Substitutions in a nanobody against TonB from Erythrobacter sp. EC-HK427

One isoleucine on a helix of the target, the energy transducer TonB, sits at the heart of this site, ringed by nanobody framework and loop residues. The structures and binding effects described here all come from computation, and none has been measured.

Target sequence: MASPLDTQSLATRIIGSYPSQAMRAGQEGTVGVQVTISTTGSVTRCVVTSSSGYPILDAAACDVMERHAVFAPARNRAGDPVEGLFSTSVTYALD

Starting nanobody: EVQLVESGGGLVQPGGSLRLSCAASGYTISSYAMGWYRQAPGKGREFVAAISNSGSSIYADSVKGRFTISRDNSKNTVYLQMNSLRAEDTAVYYCAALRYSDSSKFYWGQGTQVTVSS

Modelled complex:
């Protein structure tokens, strides 16, 4: 199965992903996403599986995953890289 | 629970410098990405800079070359060195923390005021 790499770098990109317009409007929520990971470990598709209720937050979560997330690809029984899926979420909250 | 406390804000003339600090308590920041946002009067909070556990950093275009984010894990503190300050840098500056996980969550400080005025 695919597993995330360089999660510290991804975390810095997630910090930068909270849209200013959403913060001004007080919009918060958790975005559930499922990403498709290529045989080289890059994200080729992102689908929102659980909406935050705000399209701007949903889009931000998928955009950050598509642009910046890197994975160890899934492997078959012979050890060859294959396309895989990975599910995660981002919680946009203001204190 | 993560608690973040900013300090180092104040009044400074254009062209001046300030160094902001963000001290974390309740655990170590070594597993967290750390960052700074700012909110100017009448505007939304906007991204300024972030730094990974390994020390790599990213910056908003408006501050590149003038601001430097750094971290000192032994002091559980992240810093923002602000040089060549301009009136448009006037804002409340907020520290942010996030650890990647299955449900990544933002943690915020209370903010520190920076005012750039002659």
């Amino acid at each position: 199965m695919a597993s995330p790499l360089d999660t510290q770098s991804l975390a810095t990109r997630i910090i930068g992903s909270y849209p200013s317009q959403a913060m001004r409007a007080g919009q918060e929520g958790t975005v559930g996403v499922q990403v498709t990971i290529s045989t080289t470990g890059s994200v080729t598709r992102c689908v929102v599986t659980s909406s935050s209720g705000y399209p701007i937050l949903d889009a931000a979560a998928c955009d950050v995953m598509e642009r910046h997330a890197v994975f160890a690809p899934a492997r078959n029984r012979a050890g060859d890289p294959v396309e895989g899926l990975f599910s995660t979420s981002v919680t946009y909250a203001l204190d | 629970e993560v608690q973040l406390v900013e300090s180092g804000g104040g009044l400074v003339q254009p062209g001046g410098s300030l160094r902001l600090s963000c001290a974390a308590s309740g655990y170590t920041i070594s597993s967290y990405a750390m960052g700074w946002y700012r909110q100017a009067p009448g505007k939304g909070r906007e991204f300024v800079a972030a730094i990974s556990n390994s020390g790599s950093s990213i910056y908003a275009d408006s501050v590149k070359g003038r601001f430097t984010i750094s971290r000192d894990n032994s002091k559980n503190t992240v810093y923002l060195q602000m040089n060549s300050l301009r009136a448009e840098d006037t804002a409340v500056y907020y520290c942010a923390a996030l650890r990647y996980s299955d449900s990544s969550k933002f943690y915020w400080g209370q903010g520190t005021q920076v005012t750039v005025s002659s």

Numbering is sequential along each chain, with no antibody scheme. That isoleucine is target Ile15, and the nanobody's CDR1 and CDR2 lie along the same helix. CDR3 touches the helix too, while pairing with the target strand around Ser89 and Thr91. Each substitution is made in the nanobody and compared with the working design, meaning the best one so far.

Variant 1. p.Asp102Ser changes a CDR3 residue that hydrogen bonds to target Ser89 through backbone atoms. Applied to the starting design, it is predicted to favor binding, and it is carried forward. Ser102 keeps that pairing and adds a backbone hydrogen bond with target Thr88. Removing the negative charge may be what helps, since a carboxylate is costly to shield from water.

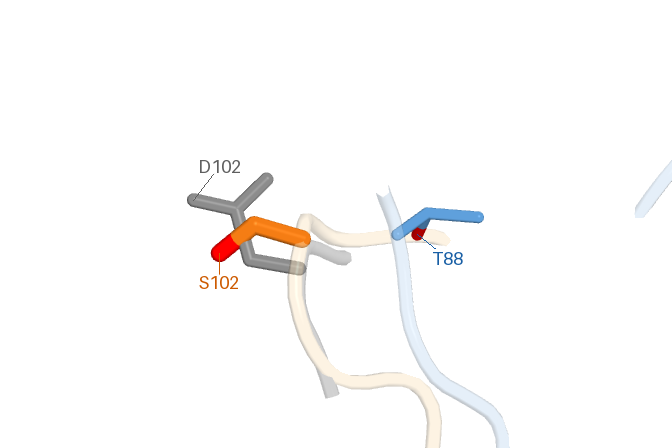
p.Asp102Ser beside target Thr88, with the old side chain gray, the new one orange and the target blue. Here and below, any dashes link polar atoms that lie close in one sampled model; a bond that most other predictions lack is treated as absent in the text.

Variant 2. p.Ser101Asn alters the adjacent CDR3 residue, which has a backbone hydrogen bond with target Thr88. Per the model, it probably lowers affinity, so Ser101 stays. Asn101 retains the bond, but nanobody Ser102 loses its link to Thr88, and Ser103 its link to target Ser89. The larger amide may shift the loop.

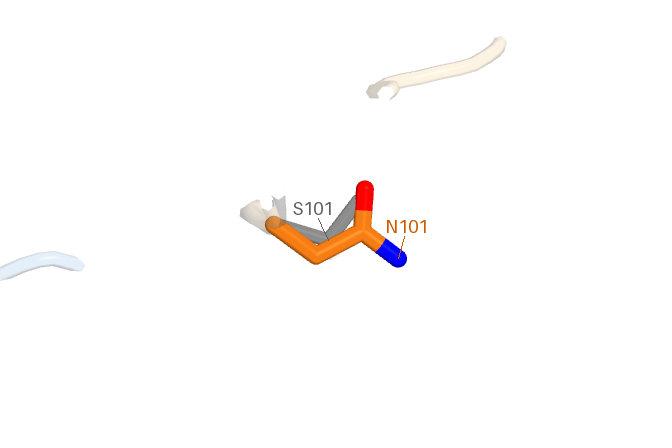
Close-up of p.Ser101Asn, with no target residue near enough to draw.

Variant 3. p.Ser104Leu sits where the CDR3 backbone pairs with target Ser89 and Thr91. The nanobody is now predicted to bind far less readily, and the substitution is dropped. The pairing survives, but nanobody Tyr100 comes away from target Pro4, Leu10 and Ile14. Leucine's bulk probably displaces that ring.

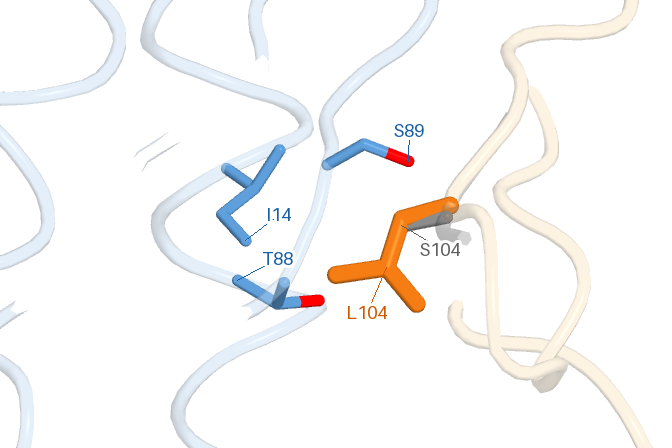
p.Ser104Leu with target Ile14, Thr88 and Ser89.

Variant 4. p.Ser102Asn replaces the serine bonded to target Thr88 and Ser89. If we introduce it, we can expect roughly steady binding, so Ser102 remains. Asn102 keeps the backbone pairing with Ser89 and the Thr88 bond, which suggests the main chain does most of the work.

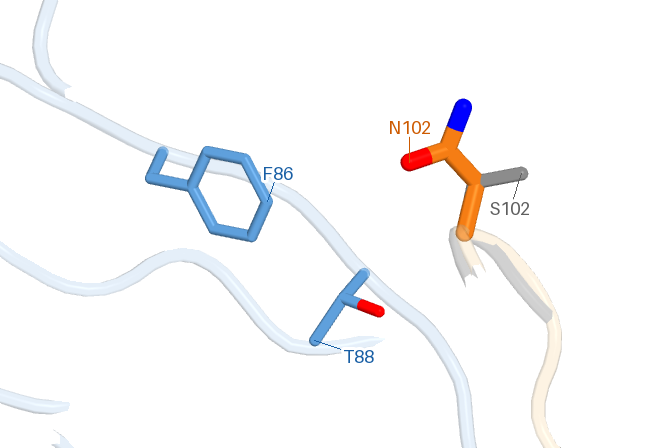
p.Ser102Asn with target Phe86 and Thr88.

Variant 5. p.Ser102Arg puts a long, positive side chain at that same contact with target Thr88 and Ser89. Relative to the working design, it is modelled to bind about the same and is not kept. Arg102 additionally reaches target Phe86 and the Ser87 backbone, while nanobody Ser103 loses its bond to Ser89. The gains and the loss may cancel.

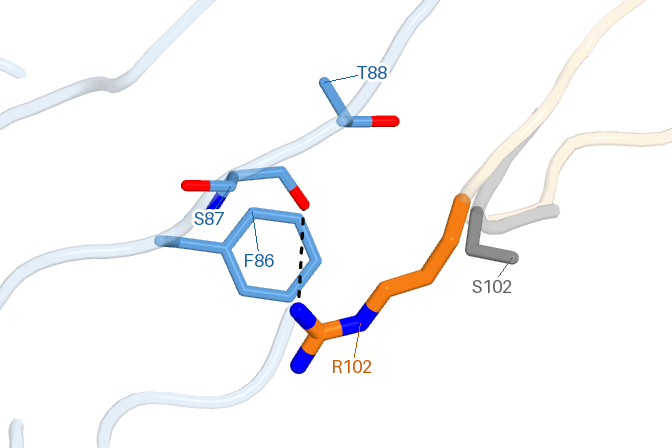
p.Ser102Arg with target Phe86, Ser87 and Thr88.

Variant 6. p.Ala50Tyr enlarges a CDR2 residue resting against target Thr12 and Ile15. This variant's predicted engagement fades sharply, so Ala50 stays. Tyr50 touches target Ile15 and Gly16, but nanobody Tyr37, Phe47 and Ser52 lose their packing against Ile15, Gly16 and Gln8, respectively. The ring probably wedges the helix away.

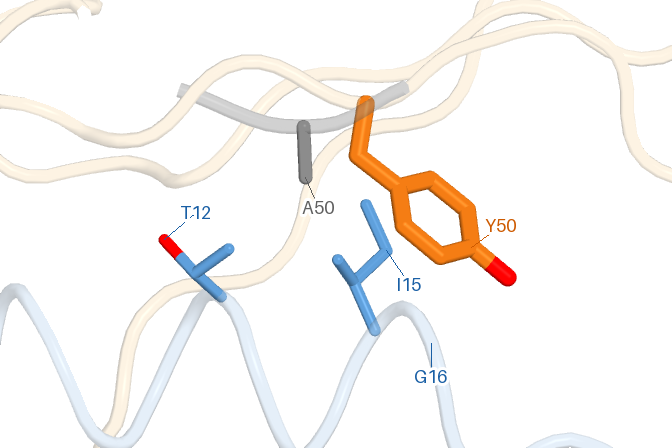
p.Ala50Tyr with target Thr12, Ile15 and Gly16.

Variant 7. p.Ser104Gly removes the side chain from the residue paired with target Ser89 and Thr91. Applied to the working design, it is computed to disfavor binding and is discarded. That pairing holds, and nanobody Tyr100 gains a hydrogen bond to target Thr88 but leaves Pro4. Nanobody Ser101 and Ser102 also lose backbone bonds to the strand. With leucine faring badly too, this position seems to need a small side chain without glycine's flexibility.

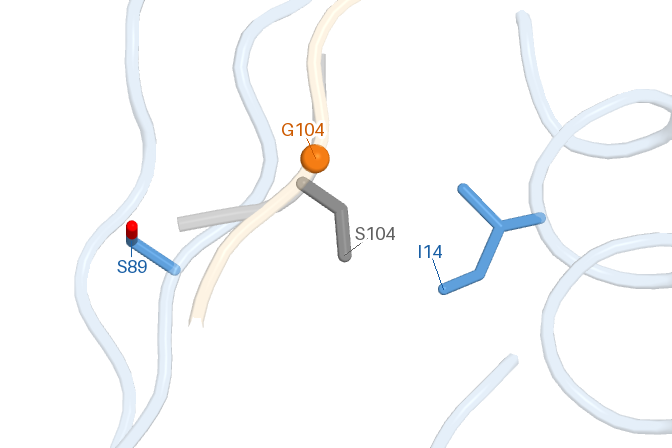
p.Ser104Gly with target Ile14 and Ser89.

Variant 8. p.Tyr100Phe takes the hydroxyl off the CDR3 ring lying against target Pro4, Thr7, Leu10 and Ile14. Per the model, it probably boosts affinity, and it joins p.Asp102Ser in the working design. Phe100 keeps those contacts and adds target Phe86, although the nanobody's Ser102 and Ser103 lose bonds to Thr88 and Ser89, respectively. This largely hydrophobic patch likely prefers a ring with no polar group to bury.

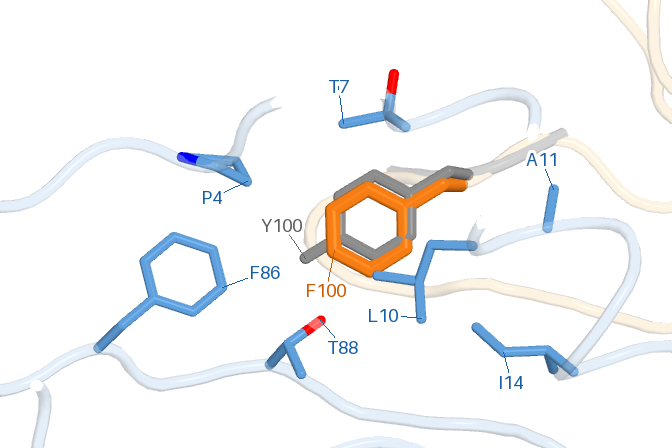
p.Tyr100Phe among target Pro4, Thr7, Leu10, Ile14 and Phe86.

Variant 9. p.Ser103His changes a CDR3 residue that only grazes target Ser89. The nanobody is predicted to bind much as before, so Ser103 is retained. His103 hydrogen bonds to target Ser89 and Thr91, but such bonds may simply replace ones made with water.

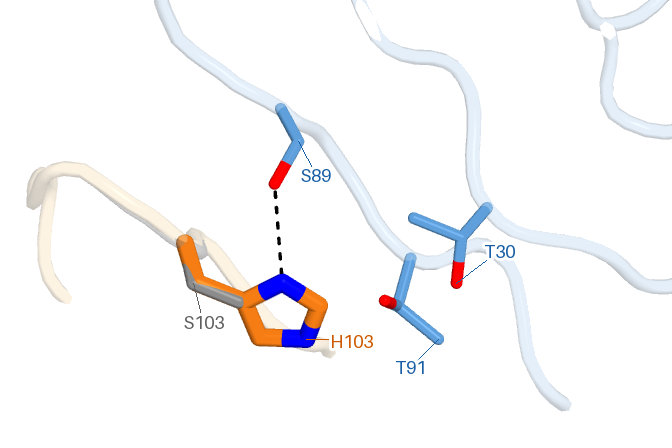
p.Ser103His with target Thr30, Ser89 and Thr91.

Variant 10. p.Ala33Arg replaces a CDR1 methyl group nestled against target Ala11 and Thr12. If we introduce it, we should expect much looser binding, so it is set aside. The model cannot place the complex reliably, leaving the new contacts unknown. Arginine is probably too large for the space.

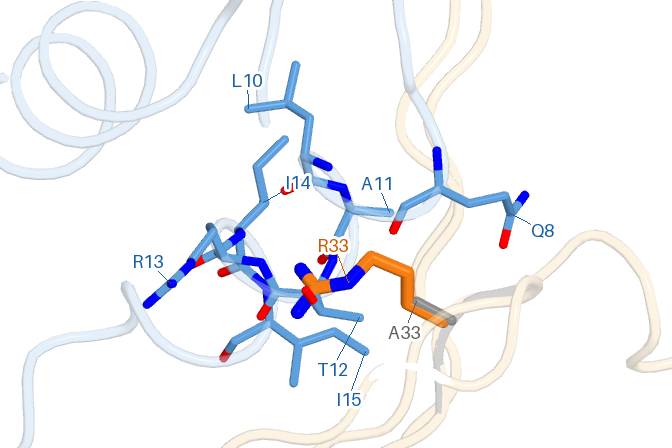
p.Ala33Arg laid onto the earlier design's pose, with target Gln8, Ala11, Thr12 and Ile15.

Variant 11. p.Ser102Asn returns, now alongside nanobody Phe100, with the serine bonded to target Ser89. Relative to the working design, its predicted binding is about the same, and it is not adopted. Asn102 makes the same backbone bonds, which need no particular side chain.

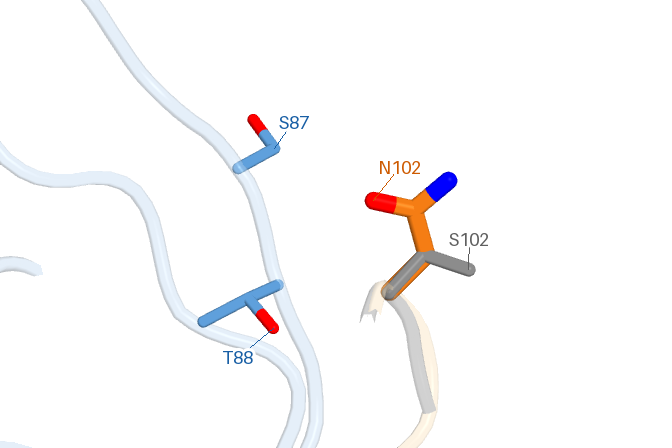
p.Ser102Asn with target Ser87 and Thr88.

Variant 12. p.Ser52Thr adds a methyl group to a CDR2 residue touching target Gln8. In the model, engagement with the target likely intensifies, and this becomes the working design. Thr52 still touches Gln8, so the contacts do not explain the gain. Its branched side chain might fit more snugly or steady the loop.

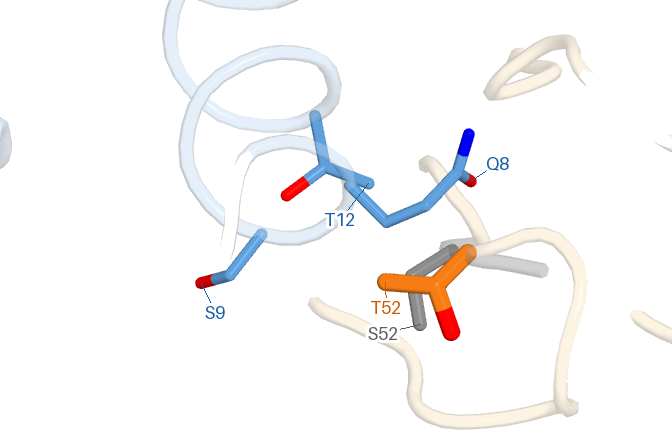
p.Ser52Thr with target Gln8, Ser9 and Thr12.

Variant 13. p.Ser54Thr makes the same exchange at a CDR2 position with no lasting target contact. Applied to the working design, it is predicted to be about binding-neutral and is left out. Thr54 finds no stable partner either, so its methyl probably has nothing to act on.

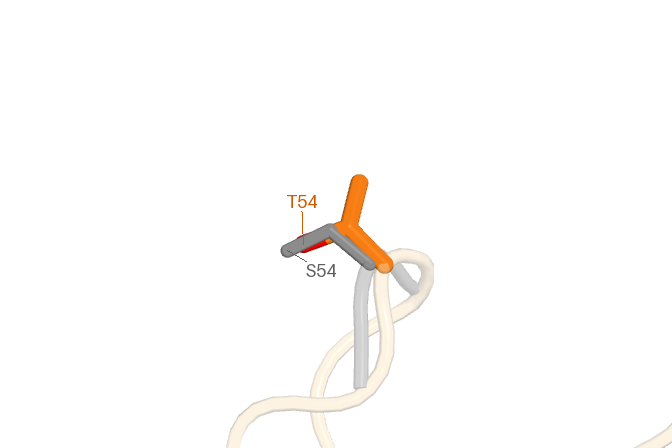
Close-up of p.Ser54Thr, with no target residue near enough to draw.

Variant 14. p.Ser31His alters a CDR1 residue with a backbone hydrogen bond to target Gln8. Per the model, it probably makes little difference to affinity, so Ser31 stays. His31 preserves the bond, and its ring adds no contact.

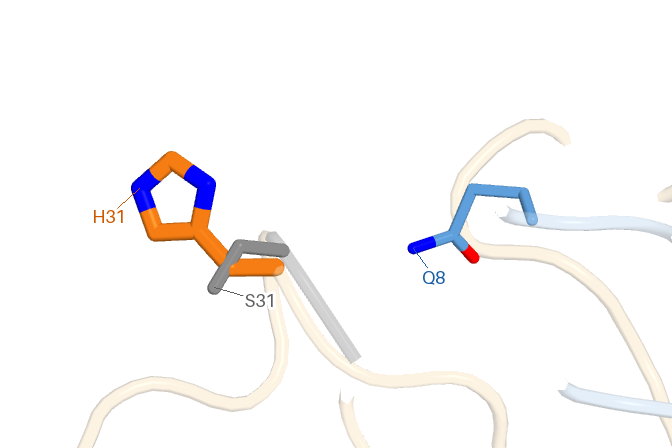
p.Ser31His beside target Gln8.

Variant 15. p.Phe100Ile swaps out the ring that spans target Pro4, Thr7, Leu10, Ile14 and Phe86. The nanobody is now computed to bind far less readily, so Phe100 remains. Ile100 touches target Thr7, Leu10 and Ala11 but misses Pro4, Ile14 and Phe86, while nanobody Ser103 regains its bond to Ser89. Hydrophobicity alone seems insufficient without a ring's reach and flat face.

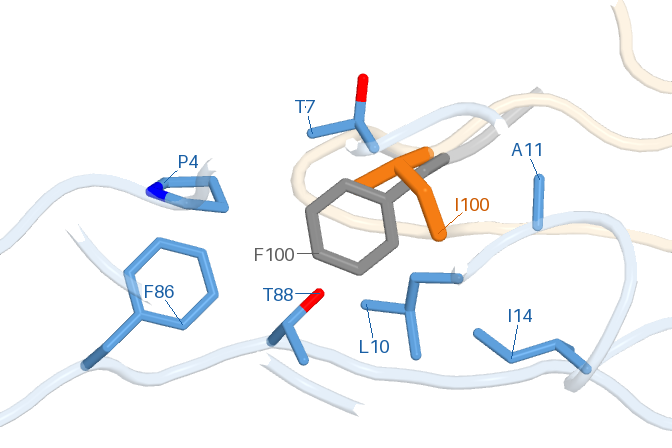
p.Phe100Ile among target Pro4, Thr7, Leu10, Ala11, Ile14 and Phe86.

Variant 16. p.Ser31Thr revisits the CDR1 backbone contact with target Gln8. If we introduce it, we can expect essentially steady binding, and the working design is unchanged. Thr31 keeps the bond, as histidine does, so the side chain appears to matter little.

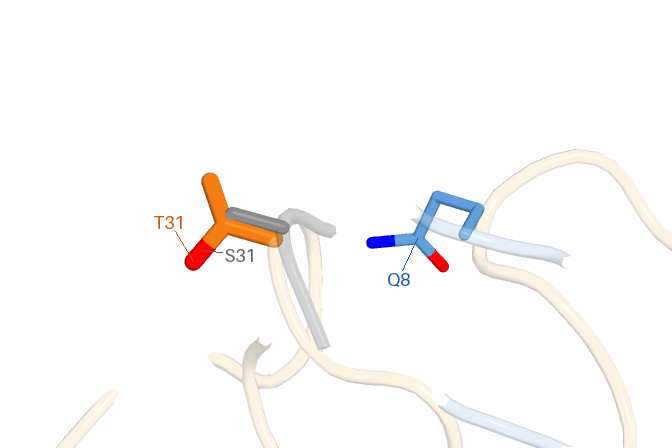
p.Ser31Thr beside target Gln8.

Variant 17. p.Ala33Asn places an amide where alanine meets target Ala11 and Thr12. Relative to the working design, it is predicted to bind far worse and is dropped. Asn33 touches Gln8 and Ala11 instead. Nanobody Tyr37 gains a bond to the target Gly16 backbone, but Ser31 and Asn53 lose their backbone bonds to Gln8. Even modest bulk here seems to shift the helix.

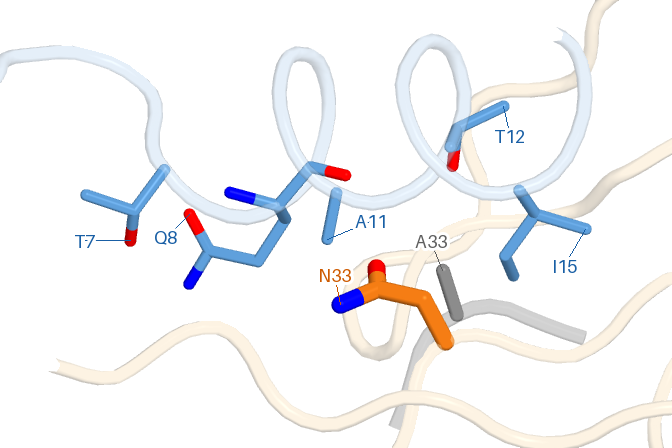
p.Ala33Asn with target Gln8, Ala11, Thr12 and Ile15.

Variant 18. p.Ser102Arg is tried again at the backbone contact with target Ser89, now with nanobody Phe100 and Thr52 present. Modelled engagement likely remains steady, so Ser102 stays. Arg102 adds contacts with target Phe86, Ser87 and Thr88, and nanobody Phe100 reaches target Met65. The cost of immobilizing a flexible arginine may offset these additions.

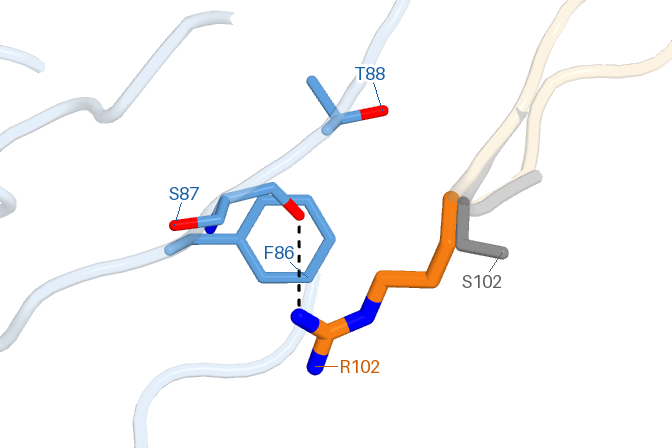
p.Ser102Arg with target Phe86, Ser87 and Thr88.

Variant 19. p.Ala33Leu brings a larger, nonpolar side chain to the contact with target Ala11 and Thr12. Applied to the working design, it is predicted to strongly disfavor binding and is discarded. No dependable binding arrangement emerges. Since charged, polar and hydrophobic replacements all fare badly, size is the likely problem.

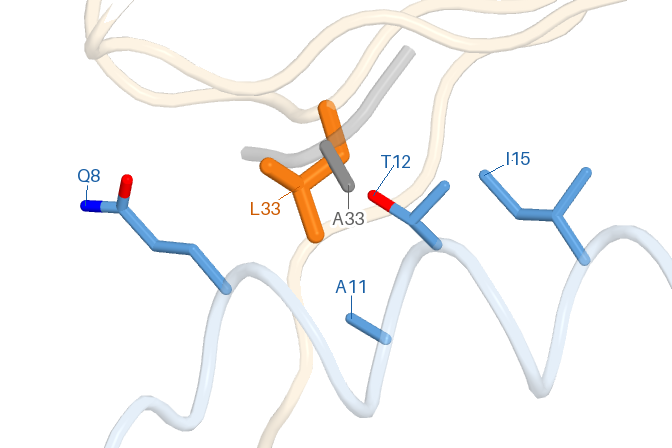
p.Ala33Leu with target Gln8, Ala11, Thr12 and Ile15.

The best design overall is variant 12, p.Ser52Thr + p.Tyr100Phe + p.Asp102Ser. It is predicted to bind far better than the starting nanobody, with a confidently modelled interface.

Final sequence: EVQLVESGGGLVQPGGSLRLSCAASGYTISSYAMGWYRQAPGKGREFVAAITNSGSSIYADSVKGRFTISRDNSKNTVYLQMNSLRAEDTAVYYCAALRFSSSSKFYWGQGTQVTVSS

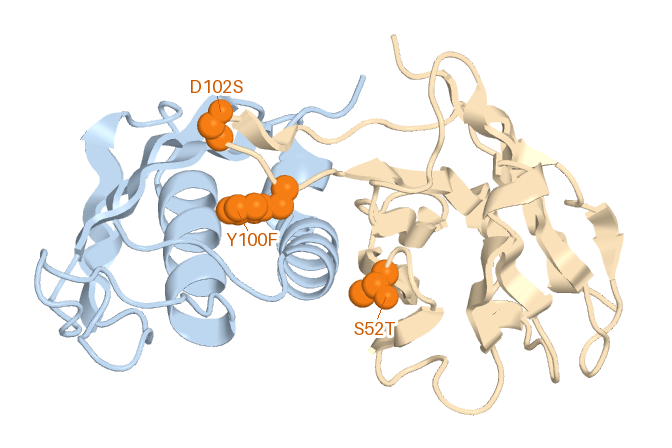
The whole final complex, with the target pale blue, the nanobody pale orange and the side chains that differ from the start as orange spheres.

Against this target, the predictions favor a close fit to the helix combined with backbone pairing along the strand. Nanobody Tyr37, Phe47, Leu98, Phe106 and Trp108 cover the hydrophobic surface around target Ile14, Ile15, Tyr18 and Met23, though none of them is varied here. Nanobody position 100 does best with an aromatic ring, preferably phenylalanine, reaching from the helix to target Phe86. Positions 33 and 50 favor alanine, and position 52 prefers threonine to serine.

Along target Thr88 to Thr91, the predictions favor serine at nanobody positions 101 and 104, while 102 accepts serine, asparagine or arginine about equally. Positions 31, 54 and 103 tolerate the substitutions tried without gaining from them. The things to avoid are added bulk at 33, 50, 101 or 104, glycine at 104, aspartate at 102 and loss of the ring at 100.